# Mutations in a minibinder against a carboxymuconolactone decarboxylase family protein

The target was a carboxymuconolactone decarboxylase family protein from Gammaproteobacteria.

Target sequence: MSRRAVLADPPNTTPEEPTMSHVSAPGFVDVIRARQPEVGDAVARLFEAAFAPGELPLKIKLLIALAIDAAGRHPNGCLHIADMAREAGATERELDETLAVIAALCGTGGLATASGVFPQLRGAGFGGL

Starting binder sequence: GYTPEQLEAIYDLLRRIFERLGEINGVDADEYFEAYLELLREEGGEEDRAAADALEAIFEREQ

Predicted structure:
Amino acid sequence: MSRRAVLADPPNTTPEEPTMSHVSAPGFVDVIRARQPEVGDAVARLFEAAFAPGELPLKIKLLIALAIDAAGRHPNGCLHIADMAREAGATERELDETLAVIAALCGTGGLATASGVFPQLRGAGFGGL
Amino acid sequence: GYTPEQLEAIYDLLRRIFERLGEINGVDADEYFEAYLELLREEGGEEDRAAADALEAIFEREQ
Repeated sequence: MSRRAVLADPPNTTPEEPTMSHVSAPGFVDVIRARQPEVGDAVARLFEAAFAPGELPLKIKLLIALAIDAAGRHPNGCLHIADMAREAGATERELDETLAVIAALCGTGGLATASGVFPQLRGAGFGGL
Repeated sequence: GYTPEQLEAIYDLLRRIFERLGEINGVDADEYFEAYLELLREEGGEEDRAAADALEAIFEREQ
């Protein structure tokens, strides 16, 4: 029954959880799972382990992922990761600093890719990427 | 290139983030803007170099 086990419209009584595959759409892990389920499961466990809180709290790992997606020109990924980072406790000030690093290292293209992080900027024509 | 609306949005975002850095470091955000324009011109590709000219015009307009 679990919605996690079947991507098409299953019944779901389990609370929704953030997924680690949000670094790109459609989830990178989901594409692998469709072709090779056992490999996809192993990759999912790798992503879960990479983002598990350890020496770095989850919010820091998500801010790192945000910068990686901005550099990779994945605007939907940036939007989704920023939402997860906020849920993990990232503040607006921490997001500001993260975008400053993106601007410095990735130029205006990377910064534009990350612009949907702030809802007030989503109307500028970058969000359709 | 960027549209005028996109350039305004990029400028607004740069203003926001450089004002944050200025609060942290005790530096006027305008210094970060000027440094950033030089970075785009020296290290950016063609799109960033063209954006630097347009962003400079907006920056001077806002003075």

All structures and binding outcomes here were predicted from models of the interface, and none was measured.

## Q6I

Binder Gln6, in helix 1, lay against target Phe126. With Q6I in place, the binder was predicted to underperform the working design, meaning the best design so far, here the starting sequence. Ile6 still reached Phe126, but binder Tyr2 and Ile10 lost contact with that ring, and Tyr2 lost its hydrogen bond to the backbone of target Thr108. The branched side chain may have disturbed how its neighbors fitted. Gln6 was retained.

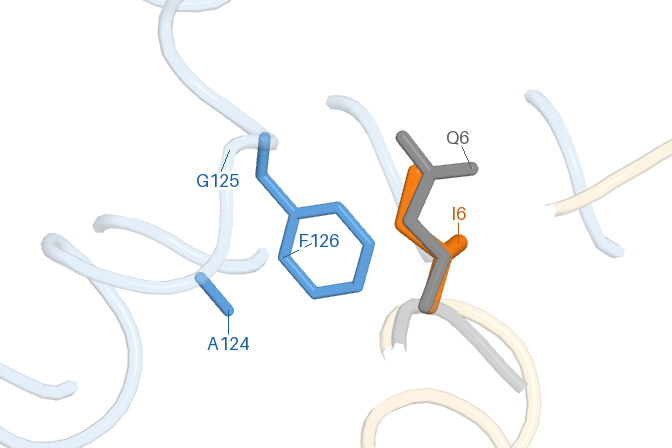
Q6I near target Ala124, Gly125 and Phe126, with the old side chain in gray, the new one in orange and target residues in blue. Dashes in these pictures mark polar contacts in a single prediction; the discussion ignores those that don't recur across predictions.

## G44F

Binder Gly44, in the loop between helices 2 and 3, made no persistent contact with the target. For binding, G44F was predicted to be beneficial. Phe44 rested against target Leu105, Cys106 and Gly107, and elsewhere binder Glu23 gained a salt bridge to target Arg93. The ring probably helped by covering a largely nonpolar patch that glycine had left unused. This mutant became the working design.

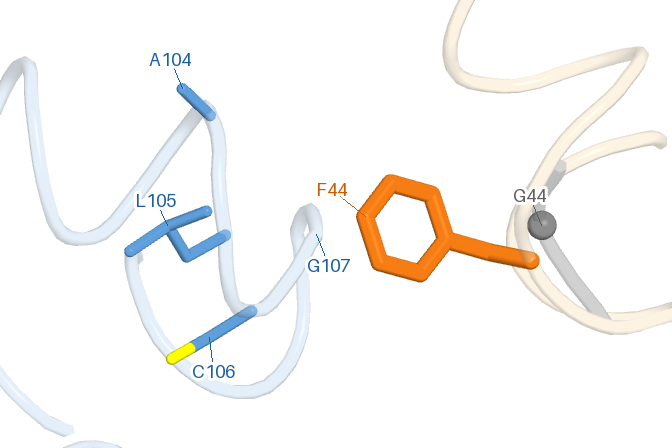
G44F beside target Ala104, Leu105, Cys106 and Gly107.

## I24R

Binder Ile24, in helix 1, leaned against target Glu97. The computed effect of I24R on binding, judged against the working design, was neutral. Arg24 formed a salt bridge with Glu97, while contacts shifted along the helix. Binder Ile10 and Ile17 gained target Ala112 and Leu111, respectively, but binder Leu13, Ile17 and Leu21 lost target Leu99, Asp96 and Ala100. These gains and losses may have canceled, and the mutation was not kept.

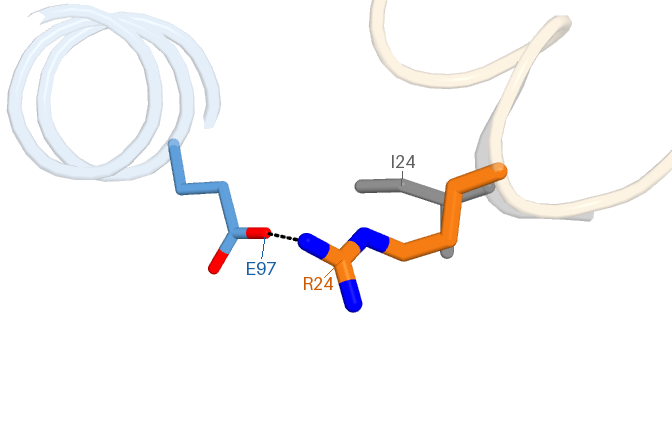
I24R and target Glu97, with the old binder superimposed on the new pose.

## L13Y

Binder Leu13, in helix 1, sat among target Leu99, Leu111, Ser115, Phe118 and Leu121. Predicted binding with L13Y worsened. Tyr13 kept these contacts except for Leu99 and added a hydrogen bond to the Ser115 backbone. The contacts alone did not explain the decline, though a rigid ring with a polar hydroxyl may have fitted this mostly hydrophobic pocket poorly. The working design was unchanged.

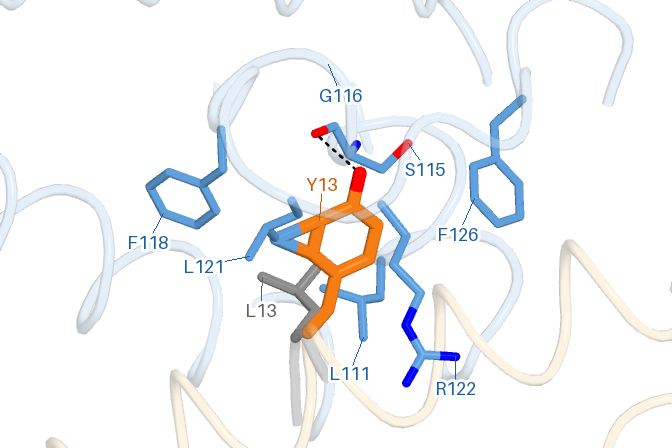
L13Y among target Leu111, Ser115, Phe118 and Leu121.

## I17V/D48Y

Binder Ile17, in helix 1, contacted target Asp96, Leu99 and Ala100, while binder Asp48, in helix 3, hydrogen-bonded to the backbone and side chain of target Thr108. With I17V/D48Y, the model indicated that binding was likely to be far poorer.

Val17 no longer reached Asp96. Tyr48 lay against target Gly107 and Thr108 without the aspartate's hydrogen bonds, and binder Tyr2 also lost its bond to the Thr108 backbone. Disruption of this polar network was a plausible cause, but the shorter side chain at position 17 could also have contributed. Neither mutation was tested alone, and both were discarded.

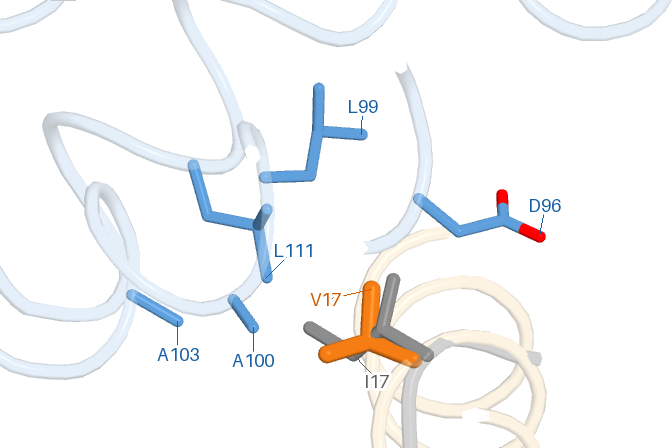
I17V near target Asp96, Leu99, Ala100, Ala103 and Leu111.

## I24V

Binder Ile24 had target Glu97 as its contact partner. The predicted consequence of I24V was preserved binding. The shorter Val24 only grazed Glu97, suggesting that this contact between a nonpolar side chain and a charged one contributed little. Ile24 stayed in the working design.

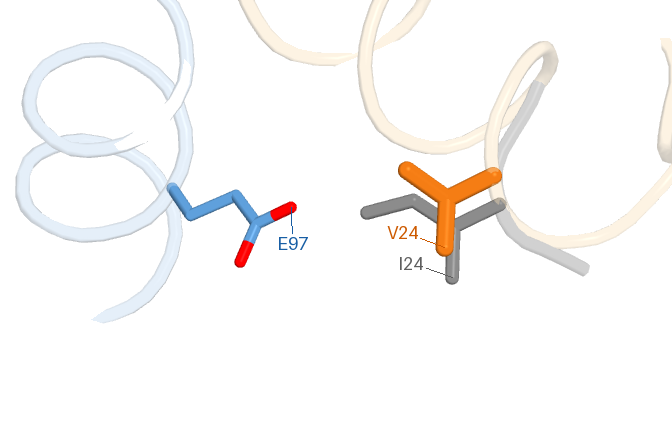
I24V next to target Glu97.

## R16K

Binder Arg16, in helix 1, formed salt bridges with target Glu92 and Asp96 and lay along Asp96 and Phe118. With R16K in place, the binder matched the working design in predicted binding. Lys16 lost the Glu92 bridge but kept the one to Asp96, along with the Phe118 contact. A positive charge on a long side chain appeared sufficient here. Arg16 was retained.

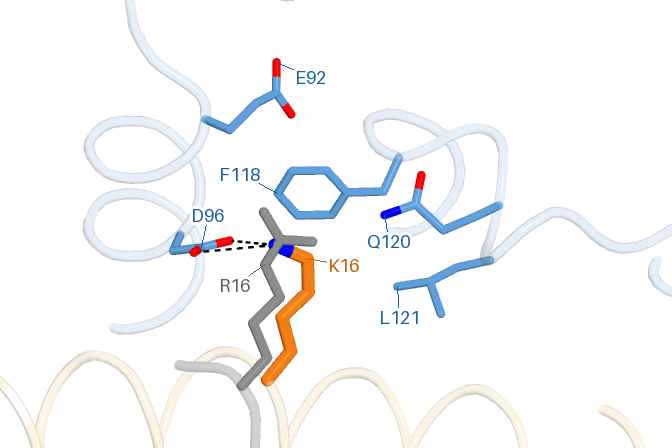
R16K with target Glu92, Asp96 and Phe118.

## A51V

Binder Ala51, in helix 3, made only marginal contact with target Thr108. For binding, A51V was computed to be detrimental. Val51 made fuller contact with Thr108, and no losses appeared elsewhere, so the contacts offered no clear explanation. The extra bulk may have crowded a threonine already surrounded by binder Tyr2, Ile10, Leu40 and Asp48. The mutation was dropped.

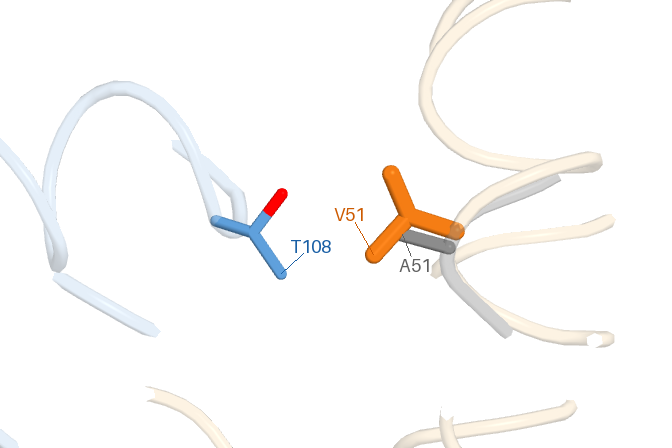
A51V beside target Thr108.

## R20T/E23D

In helix 1 of the working design, Arg20 contacted target Arg93 and Asp96 and formed a salt bridge with target Glu97, but its positive charge lay close to that of Arg93. Binder Glu23 formed a salt bridge with Arg93. The modeled effect of R20T/E23D on binding was an improvement.

Thr20 stayed against Arg93 and Asp96 and hydrogen-bonded to Asp96, while Asp23 maintained the bridge to Arg93. Relief of the repulsion between the arginines may have outweighed the lost Glu97 bridge, although the contributions of the two mutations were not separated. Both entered the working design, joining G44F.

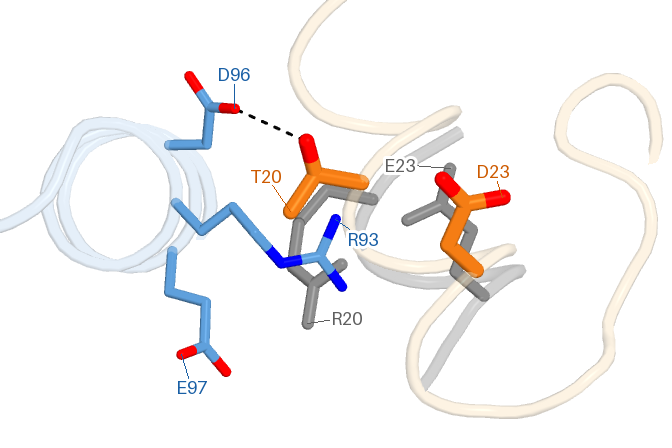
R20T/E23D facing target Arg93, Asp96 and Glu97.

## D48E

Binder Asp48 sat against target Thr108, hydrogen-bonded to its backbone and side chain. Predicted binding with D48E held. Glu48 preserved these bonds, added one to the backbone of target Gly109 and touched target Gly107. A carboxylate of either length seemed able to engage this site, with no evident benefit from the longer reach. Asp48 was kept.

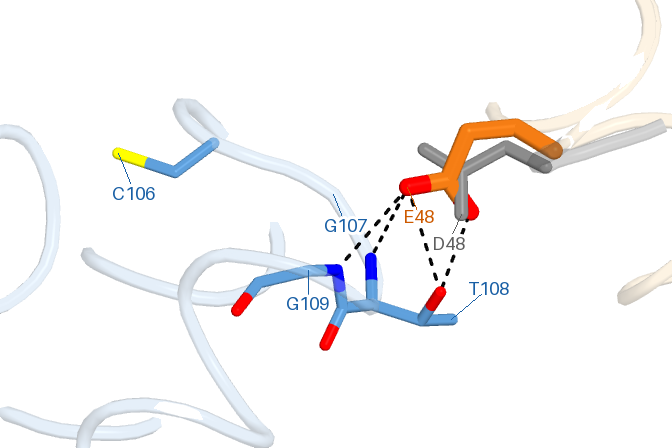
D48E with target Cys106, Gly107, Thr108 and Gly109.

## A9S

Binder Ala9, in helix 1, touched target Phe126. With A9S, binding was expected to be comparable to that of the working design. Ser9 kept the contact and formed no hydrogen bond to the target. Its similarly small size probably allowed it to occupy the same space. The mutation was not carried forward.

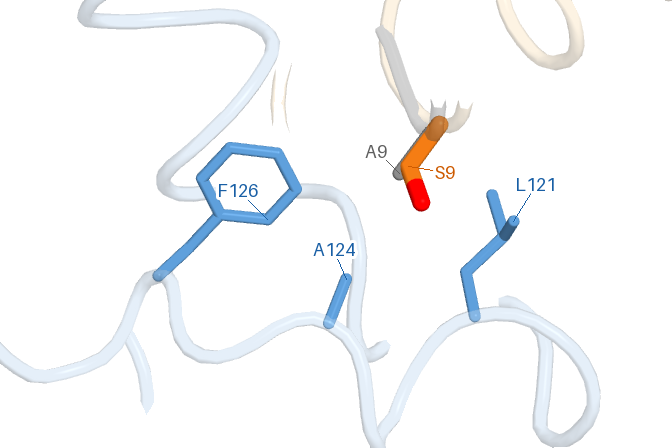
A9S near target Leu121, Ala124 and Phe126.

## A51H

Binder Ala51 lay at the very edge of contact with target Thr108. The predicted consequence of A51H was weakened binding. His51 hydrogen-bonded to Thr108, but binder Tyr2 lost both its hydrogen bonds and its nonpolar contact with that residue. The imidazole appeared to gain its interaction at the tyrosine's expense. Together with A51V, this suggested little room for a larger side chain, and Ala51 remained.

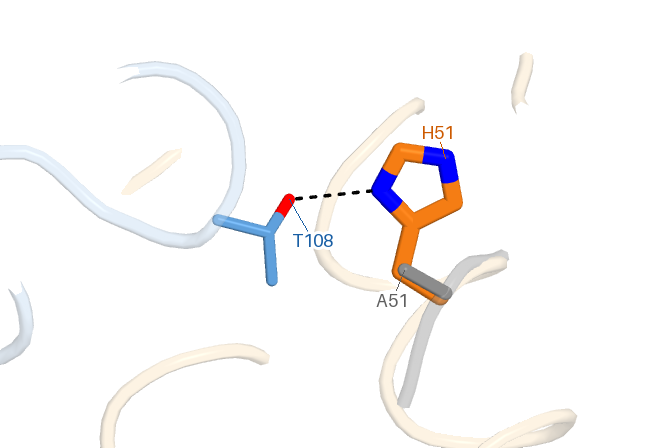
A51H beside target Thr108.

## L13V/D23S

Binder Leu13 occupied the pocket formed by target Leu99, Leu111, Ser115, Phe118 and Leu121, and binder Asp23 formed a salt bridge with target Arg93. With L13V/D23S in place, the binder was predicted to perform about as well as the working design.

Val13 reached only Leu111 and Leu121, and Ser23 replaced the salt bridge with a hydrogen bond to Arg93. The reduced contacts did not account for the unchanged outcome. Both positions may have tolerated smaller residues, or one mutation may have offset the other. Neither was adopted.

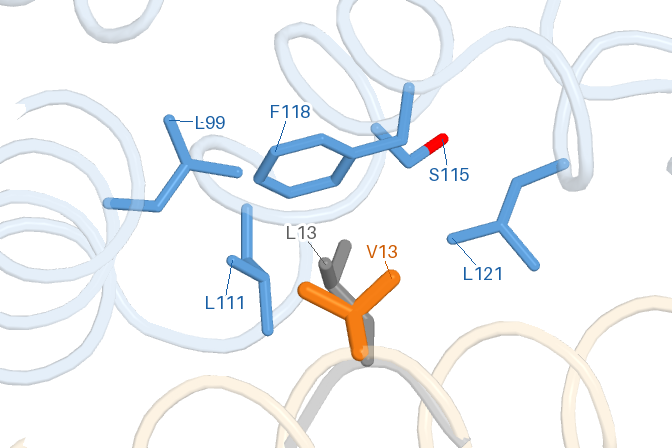
L13V among target Leu99, Leu111, Ser115, Phe118 and Leu121.

## L13M

Binder Leu13 spanned the target pocket from Leu99 and Leu111 to Ser115, Phe118 and Leu121. For binding, L13M was predicted to be beneficial. Met13 kept all these partners except Leu99. Nearby, binder Ala9 gained contact with target Leu121, binder Asp12 met target Leu7, and binder Arg16 hydrogen-bonded to the Leu7 backbone.

Tyrosine had also given up Leu99, so that contact did not distinguish the outcomes. The flexible, unbranched methionine may have adapted to the pocket better than a rigid ring and let neighboring residues settle against the target. L13M was added to the working design.

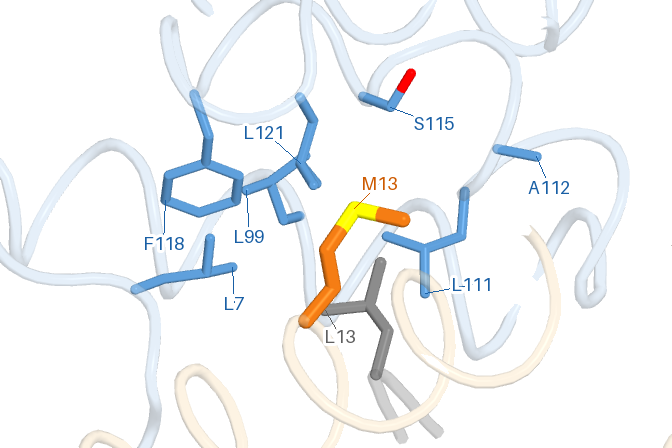
L13M with target Leu7, Leu99, Leu111, Ser115, Phe118 and Leu121.

## E19Q

Binder Glu19, in helix 1, only brushed target Arg3. The computed effect of E19Q on binding was neutral. Gln19 had no lasting contact with the target, which suggested that the charge at this peripheral position had added little. Glu19 was retained.

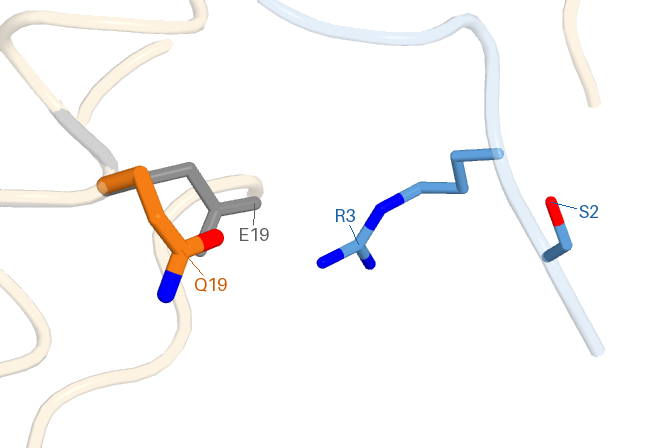
E19Q near target Ser2 and Arg3.

## D12P

Binder Asp12, within helix 1, rested against target Leu7. Predicted binding with D12P worsened greatly. Pro12 did not maintain contact with the target, and binder Arg16 lost its hydrogen bond to the Leu7 backbone. Binder Ala9 and Ile10 also lost target Leu121 and Thr108, respectively. Proline lacks the amide hydrogen needed for regular helical bonding, so it probably distorted the helix that carried much of the interface. The mutation was discarded.

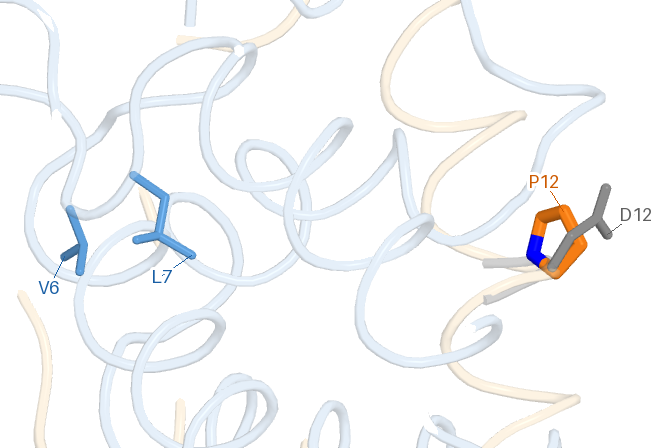
D12P near target Val6 and Leu7.

## I24T

Binder Ile24 still bordered target Glu97. With I24T, the model indicated that binding was likely to be comparable. Thr24 made only slight contact with Glu97. As with arginine and valine, the result suggested that side-chain chemistry mattered little at this position. The working design was unchanged.

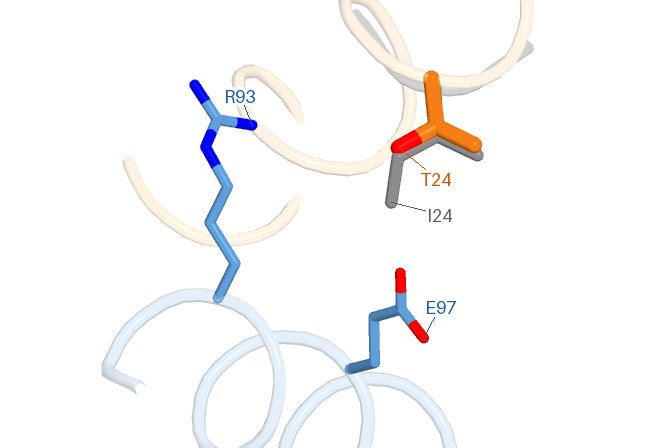
I24T near target Arg93 and Glu97.

## Final design

The best design combined L13M/R20T/E23D/G44F. It was predicted to bind far better than the starting binder, and its interface was modeled with confidence.

Final binder sequence: GYTPEQLEAIYDMLRRIFETLGDINGVDADEYFEAYLELLREEFGEEDRAAADALEAIFEREQ

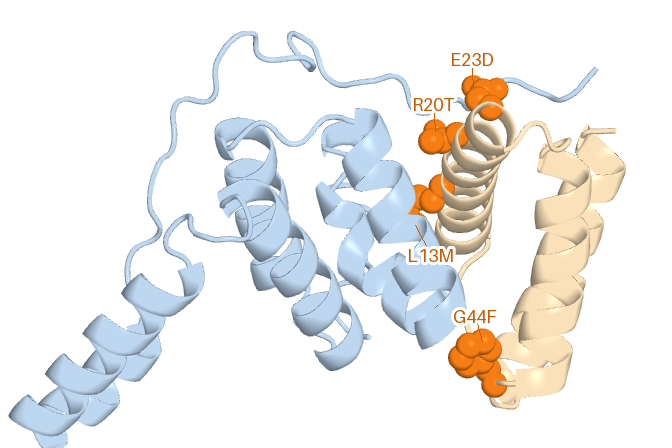
The final complex, with the target in pale blue, the binder in pale orange and the side chains that differ from the start as orange spheres.

## What the predictions favored

The predictions favored an intact helix 1 presenting nonpolar side chains to the target. Flexible methionine was the best residue tried at binder position 13, facing target Leu111, Ser115, Phe118 and Leu121. Around it, binder Ile10, Leu14, Ile17 and Leu21 covered target Phe126, Leu111, Leu99 and Ala100, although their individual contributions were not tested. Binder Tyr36 and Leu39 continued this surface over target Ala103 and Ala104, and an aromatic ring at loop position 44 extended it to target Leu105, Cys106 and Gly107.

Polar sites called for complementary partners. Target Thr108 was engaged by binder Tyr2 and a carboxylate at position 48, either aspartate or glutamate, with a small alanine preferred at 51. Arginine or lysine at binder position 16 suited target Asp96, and the pair Thr20 and Asp23 suited target Asp96 and Arg93. Binder positions 19 and 24 accepted the substitutions tried, and position 9 accepted serine.

The changes to avoid were proline within helix 1, tyrosine at 13, isoleucine at 6, larger residues at 51 and the combination I17V/D48Y. A positive charge beside target Arg93 was also probably unfavorable. New contacts alone did not ensure better predicted binding, and every mutant that cost binder Tyr2 its hydrogen bond to the target Thr108 backbone was predicted to bind less well.